Mutating a minibinder against a hexapod nuclear receptor domain-containing protein

The target was a nuclear receptor domain-containing protein from Hexapoda: MDIPCKVCGDRSSGKHYGIYSCDGCSGFFKRSIHRNRVYTCKAQGELKGRCPIDKTHRNQCRACRLTKCFQSAMNKDGEY

The starting minibinder was: NESEEDKLFRRLLQLIDEAIREAKREGGHRIVRALKMLRRYLKRGNNADSKRKRKFLAQAAQILAVLGEQHAEEIEKKKKKKKKKKKHQ

Predicted structure:
Amino acid sequence: MDIPCKVCGDRSSGKHYGIYSCDGCSGFFKRSIHRNRVYTCKAQGELKGRCPIDKTHRNQCRACRLTKCFQSAMNKDGEY
Amino acid sequence: NESEEDKLFRRLLQLIDEAIREAKREGGHRIVRALKMLRRYLKRGNNADSKRKRKFLAQAAQILAVLGEQHAEEIEKKKKKKKKKKKHQ
Repeated sequence: MDIPCKVCGDRSSGKHYGIYSCDGCSGFFKRSIHRNRVYTCKAQGELKGRCPIDKTHRNQCRACRLTKCFQSAMNKDGEY
Repeated sequence: NESEEDKLFRRLLQLIDEAIREAKREGGHRIVRALKMLRRYLKRGNNADSKRKRKFLAQAAQILAVLGEQHAEEIEKKKKKKKKKKKHQ
């Protein structure tokens, strides 16, 4: 049973940090925490802090991608 | 001597700890986990220079705000469900 990545909607590779996520988002989250990485959202106006994160847009704003990684950790395992 | 960044860092950690205590009282196991991860992320930035500390503060504050908004929405849903139960009795 394939469960979509809770961060971007791509195909998940399994559970990482308690959520189903793809290799890209799980690696991004791990690197951000362990390598002490920090990002700034450069969007203007209503999009600031709310950039879309999906398979095609997830690299456009790393700050919002990280925020969504934390948001997704609030979901219970196997949320379907 | 405590810098302005260090004061803000301490205050943000205090806000996160208060949010964790509140979430625990409400039985919010998943938000507690998310807040603890945010706390670890922020603490790892404490050894950074002032420029990086400011960026960690901004990123962590934004994440805390988003988690708080999501939690408040979940609480409002619970209140509506409780009102509906009382109305049917």

Every structure and outcome here reflects a computer prediction of the interface, not a laboratory measurement.

The first mutant, R30Q, changed an arginine in binder helix 2 that lay against target M74, N75 and K76 and hydrogen-bonded to the N75 backbone. Predicted affinity stayed level, so the starting design remained the incumbent, the best so far. Glutamine kept target M74 and K76 but lost N75, suggesting that this bond was dispensable.

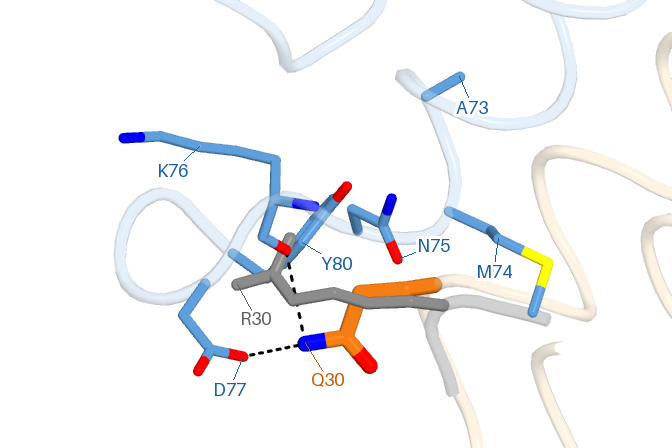
R30Q beside target M74, N75 and K76, with the old side chain gray, the new one orange and target residues blue. Only one of the repeated predictions is pictured each time, with dashes for its possible hydrogen bonds; the text goes by what most predictions agree on, which may be fewer bonds.

Q59L+Q70R altered helix 3. Binder Q59 had hydrogen-bonded to the backbones of target Y39 and A63 and touched L66, while binder Q70 had bonded to target Q71 and touched M74. Modelled binding was enhanced, and this mutant became the incumbent. Leucine settled against target V38 and A63, and arginine bonded to the target Q71 backbone while keeping M74. Binder Q62 also gained contacts with target G49 and T67. Leucine plausibly suited its nonpolar neighbors, although either mutation could have supplied the gain.

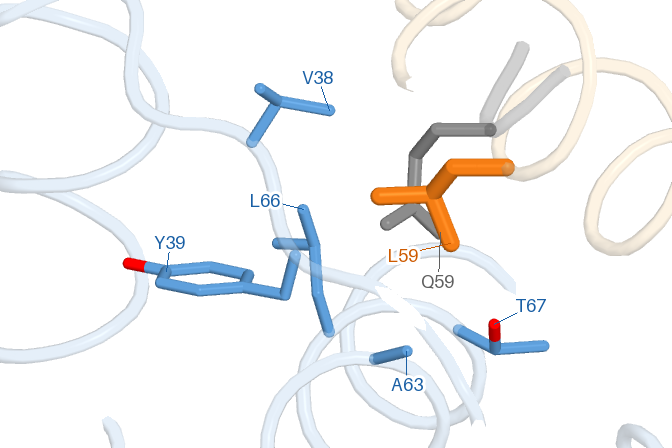
Q59L among target V38, Y39, A63, L66 and T67.

A48K lengthened a binder loop residue that had no lasting target contact. The binder showed a loss in predicted affinity relative to the incumbent. Lysine reached target N36 and V38, bonding to the N36 backbone, but binder R52 lost its own bond there, and binder K55 and L59 left target V38. The newcomer may have displaced more useful contacts than it made.

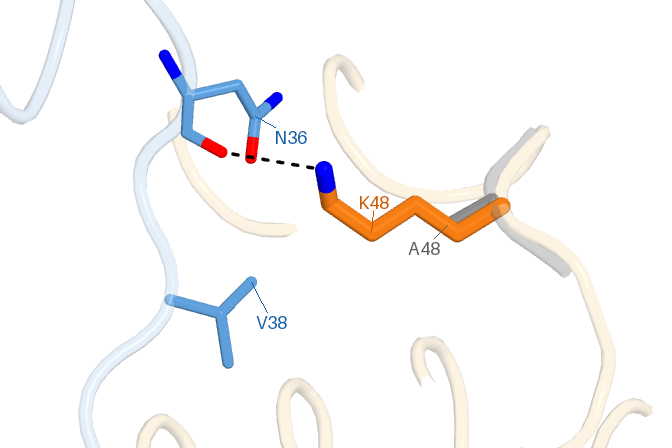
A48K with target N36 and V38.

I31L+R44S changed helix 2, where binder I31 had grazed target M74 and binder R44 had bonded through its backbone to target N36. With both made, the binder was expected to bind worse. Leucine found no stable partner, serine only brushed target K76, and the binder shifted, losing the bonds from its Y41 and R52 to the target backbone. Neither mutation could be blamed separately.

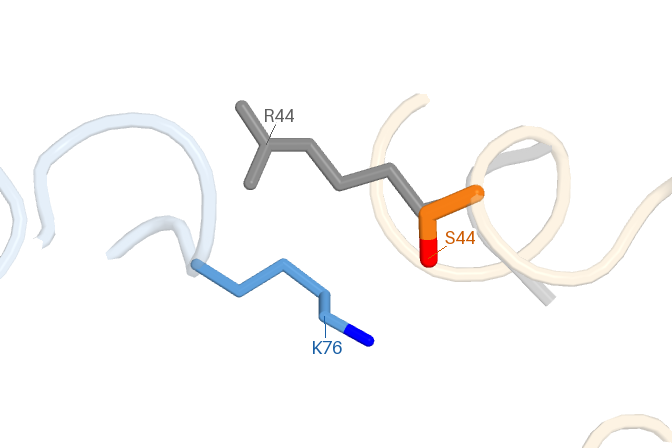
R44S near target K76, with the old binder overlaid on the new pose.

L59A+R70H replaced the leucine resting on target V38 and A63 and the arginine contacting target Q71 and M74. According to the prediction, this made the binder worse at holding the target. Alanine scarcely reached target V38, histidine met target Q71 without the backbone bond, and binder Q62 lost its contacts. Both reduced nonpolar packing and lost hydrogen bonds may have contributed.

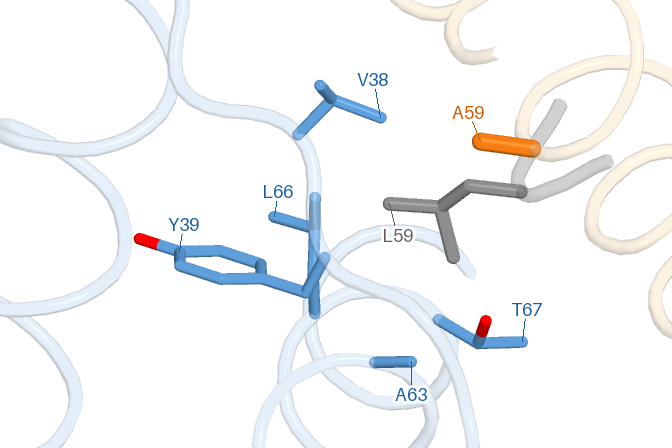
L59A with target V38, Y39, A63, L66 and T67.

In Y41S+V66G, the helix 2 tyrosine had touched target I33, L66 and F70 and bonded to the R37 backbone, while the helix 3 valine had touched target T67 and Q71. Predicted affinity fell. Serine made no persistent contact, glycine only skimmed target T67, and the binder moved. Shrinking both side chains probably removed surface that had kept it seated.

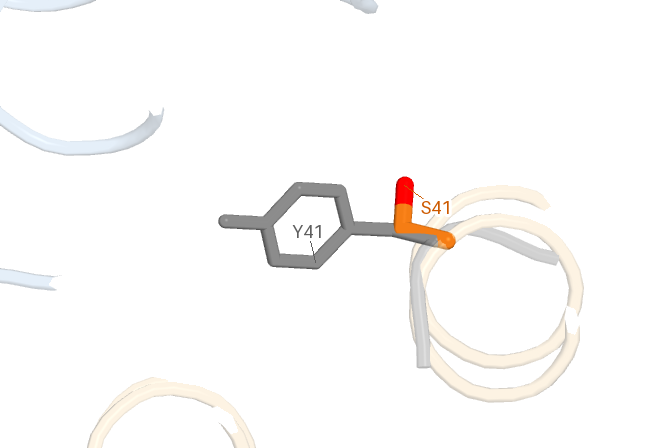
Y41S, with the old binder overlaid on the new pose and no target residue near enough to draw.

R44E+V66A revisited binder R44, whose backbone bonded to target N36, and binder V66, which lay against target T67 and Q71. The pair enhanced computed binding and gave a new incumbent. Glutamate lightly touched target I33 and N36, while alanine rested on target Q71 and bonded to it through its own backbone. Binder Y41 lost target F70. Alanine may have let the helix approach more closely, but its effect was not separated from the charge reversal.

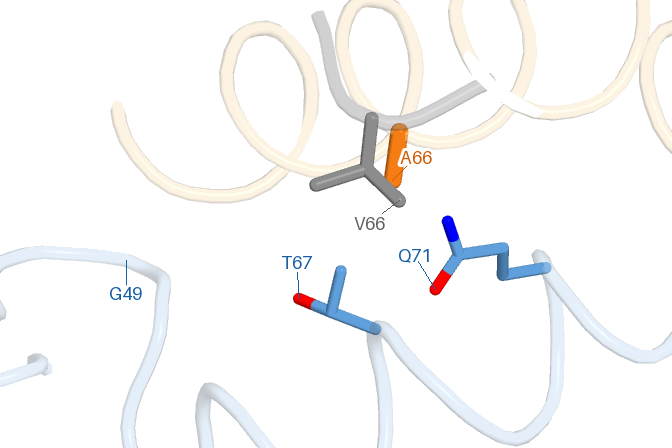
V66A beside target G49, T67 and Q71.

Y41F removed the hydroxyl from a tyrosine that touched target I33 and L66 and bonded to the R37 backbone. The mutant showed parity in predicted affinity with the incumbent, which was retained. Phenylalanine lost the bond but contacted target I33, L66 and F70. The ring seemed to matter more than the hydroxyl on this hydrophobic patch.

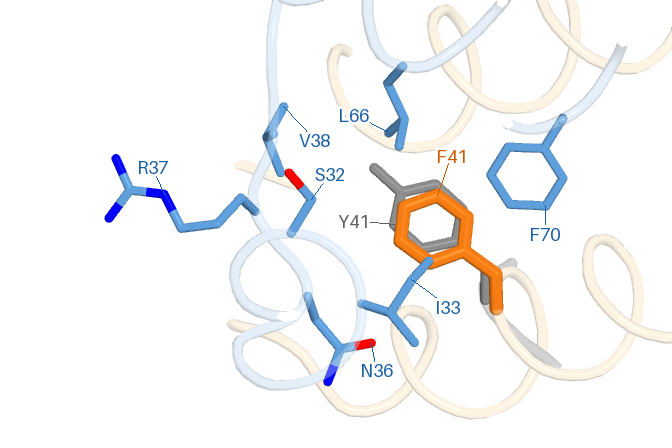
Y41F among target I33, R37, L66 and F70.

R52T+R70L replaced two helix 3 arginines that bonded to the backbones of target N36 and Q71, respectively. With these mutations, the binder was predicted to bind far worse. Threonine just reached target V38, and leucine lay against target Q71 and M74. Both bonds disappeared, and new contacts elsewhere apparently could not compensate. Arginine's long reach to backbone oxygens probably mattered at one or both sites.

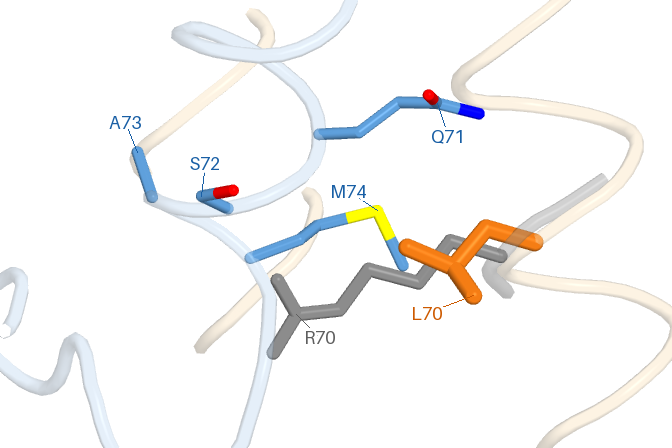
R70L with target Q71, S72, A73 and M74.

M37T changed a helix 2 methionine that by then only brushed target F29, F70, N75 and K76. In the prediction, it made the binder better at holding the target, and it was carried forward. Threonine packed against target F70, N75 and K76 and bonded to the K76 backbone, while binder A34, L59 and L67 gained contacts. A short side chain with a hydroxyl likely suited the edge of this target loop better than flexible methionine.

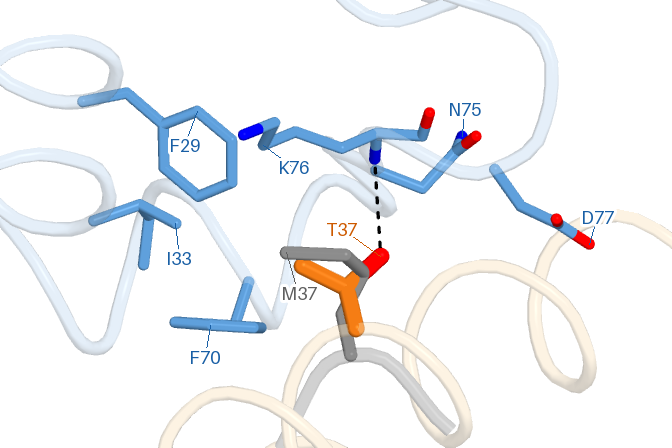
M37T among target F29, F70, N75 and K76.

K55F+R70S altered helix 3, where the lysine had grazed target V38 and T40 and the arginine had bonded to the target Q71 backbone. Predicted affinity fell sharply. Phenylalanine spread across target I33, N36, R37 and V38, but serine hardly reached target Q71. The binder repositioned, and its T37 lost the bond to target K76. The added local packing may have come at the expense of the wider fit.

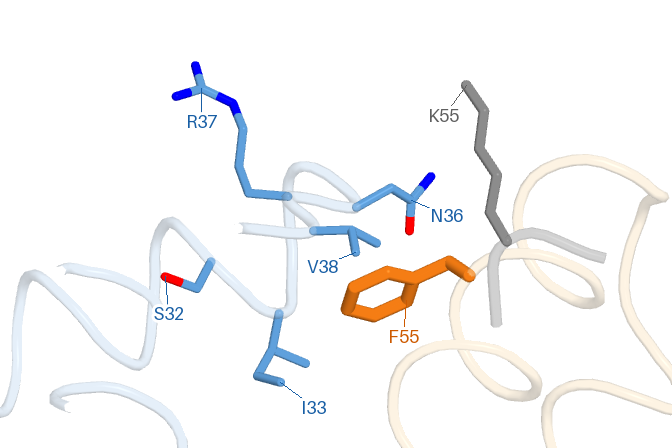
K55F with target I33, N36, R37 and V38, the old binder overlaid on the new pose.

K55L+A66G changed the same lysine, near target V38 and T40, and the alanine resting on target Q71. Modelled binding was greatly diminished. Leucine made only glancing contact with target N36 and V38, as did glycine with target G49 and T67. Again the binder shifted and lost its T37 bond. Leucine may have suited this partly polar loop poorly, or glycine may have loosened the helix.

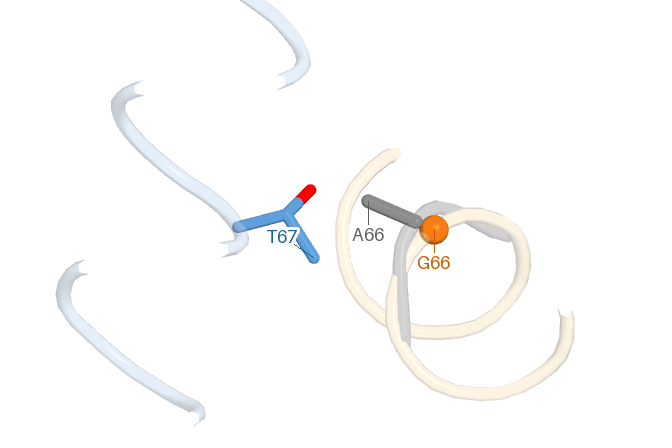
A66G near target T67, with the old binder overlaid on the new pose.

L38F+Y41W enlarged two helix 2 residues. The leucine had touched target F70, and the tyrosine had touched target I33 and bonded to the R37 backbone. Afterward, predicted affinity was on a par with the incumbent's, and neither mutation was kept. Phenylalanine retained target F70 and tryptophan covered target I33, L66 and F70, but binder T37 and L67 lost touch with that F70. The bigger rings seemed merely to redistribute packing.

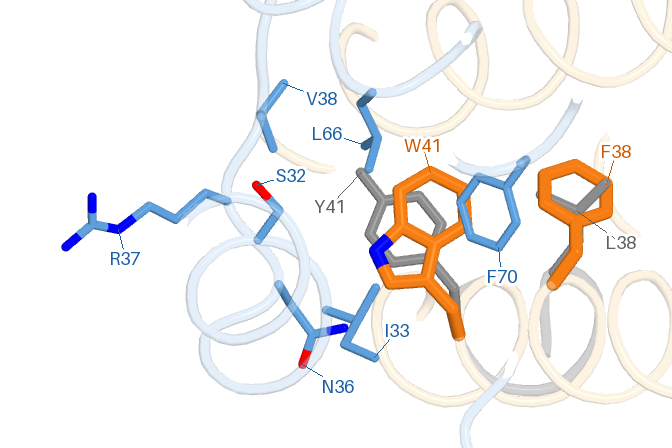
L38F+Y41W among target I33, R37, L66 and F70.

A19L+K55Q changed a helix 1 alanine with no regular target contact and the lysine skimming target V38 and T40. With both made, the binder was expected to bind better, and it became the incumbent. Glutamine packed against target V38 and hydrogen-bonded to T40, and binder F56 gained target R37. A neutral amide plausibly suited this mixed surface. Leucine still lacked a target partner, but an indirect contribution could not be excluded.

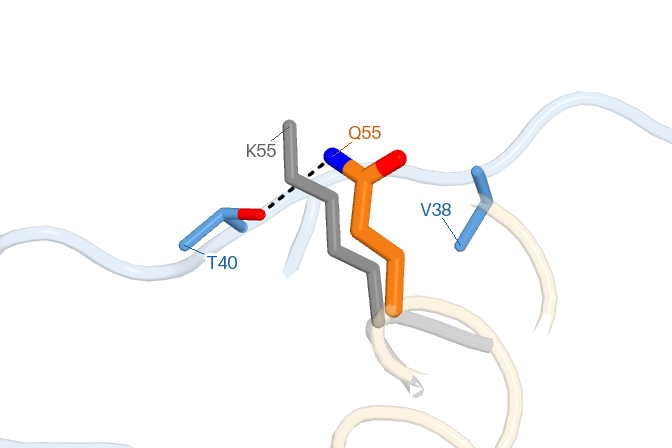
K55Q beside target V38 and T40.

E44H replaced the glutamate that lightly touched target I33 and N36. According to the prediction, the binder was no better or worse at holding the target, so the incumbent stood. Histidine bonded through its backbone to target N36, while binder L59 lost target Y39. A negative charge here appeared unnecessary.

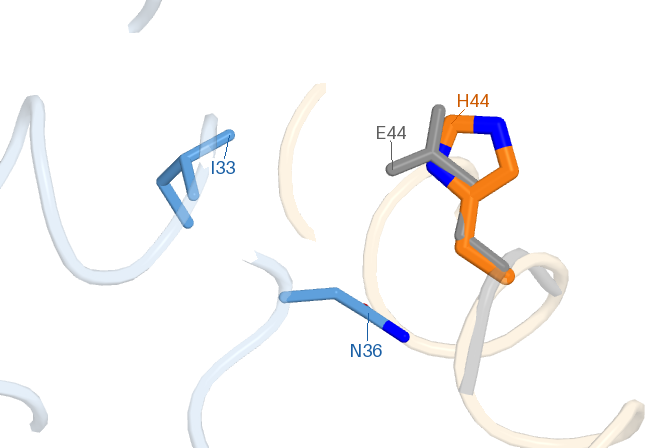
E44H with target I33 and N36.

E44D+A58E shortened that glutamate beside target I33 and N36 and replaced a helix 3 alanine with no consistent target contact. Predicted affinity stayed level, leaving the incumbent in place. Aspartate grazed target N36 and the new glutamate found no partner, suggesting that both sat at the margins of the interface.

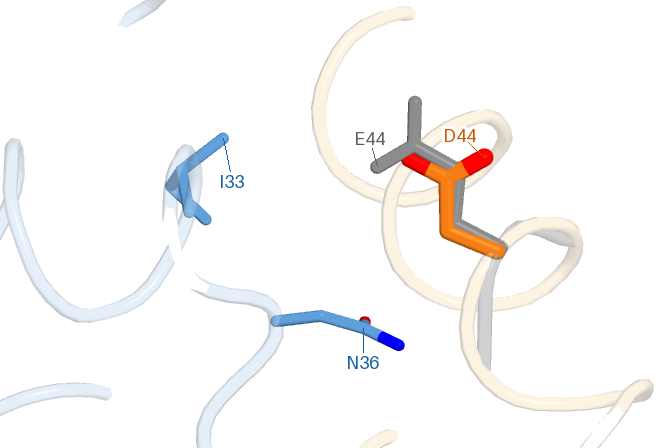
E44D with target I33 and N36.

The best design overall carried A19L+M37T+R44E+K55Q+Q59L+V66A+Q70R. It was predicted to bind far better than the starting design, and its interface was modelled with confidence.

Its sequence was: NESEEDKLFRRLLQLIDELIREAKREGGHRIVRALKTLRRYLKEGNNADSKRKRQFLALAAQILAALGERHAEEIEKKKKKKKKKKKHQ

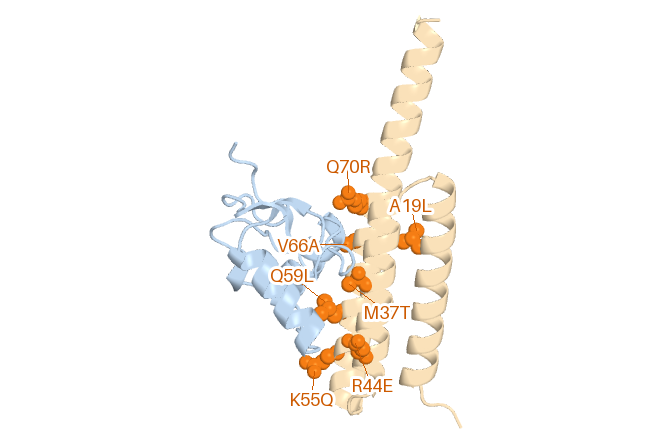
The whole final complex, with the target pale blue, the binder pale orange and side chains that differ from the start as orange spheres.

For this target, the predictions favored a hydrophobic center on binder helices 2 and 3. An aromatic residue at binder position 41 covered target I33, with tyrosine, phenylalanine and tryptophan all tolerated. Binder L59 met target V38, Y39 and A63, binder F56 lay on the target N36 to V38 loop, and binder L38, I63 and L67 gathered around target F70. Alanine sufficed at binder position 66.

Around that center, they favored hydrogen bonds: binder T37, R52 and R70 to the backbones of target K76, N36 and Q71, and binder Q55 and Q62 to target T40 and T67. Binder E69, never varied, formed a salt bridge with target R50. Of the retained mutations, only M37T was tested alone.

The predictions disfavored lysine at binder position 48. On evidence from paired mutations only, they also disfavored replacing binder R52 or R70, trimming positions 41 or 59 to small residues, placing glycine at 66 or a large hydrophobic residue at 55, and combining I31L with R44S. Every mutant that shifted the binder on the target was predicted to bind less well.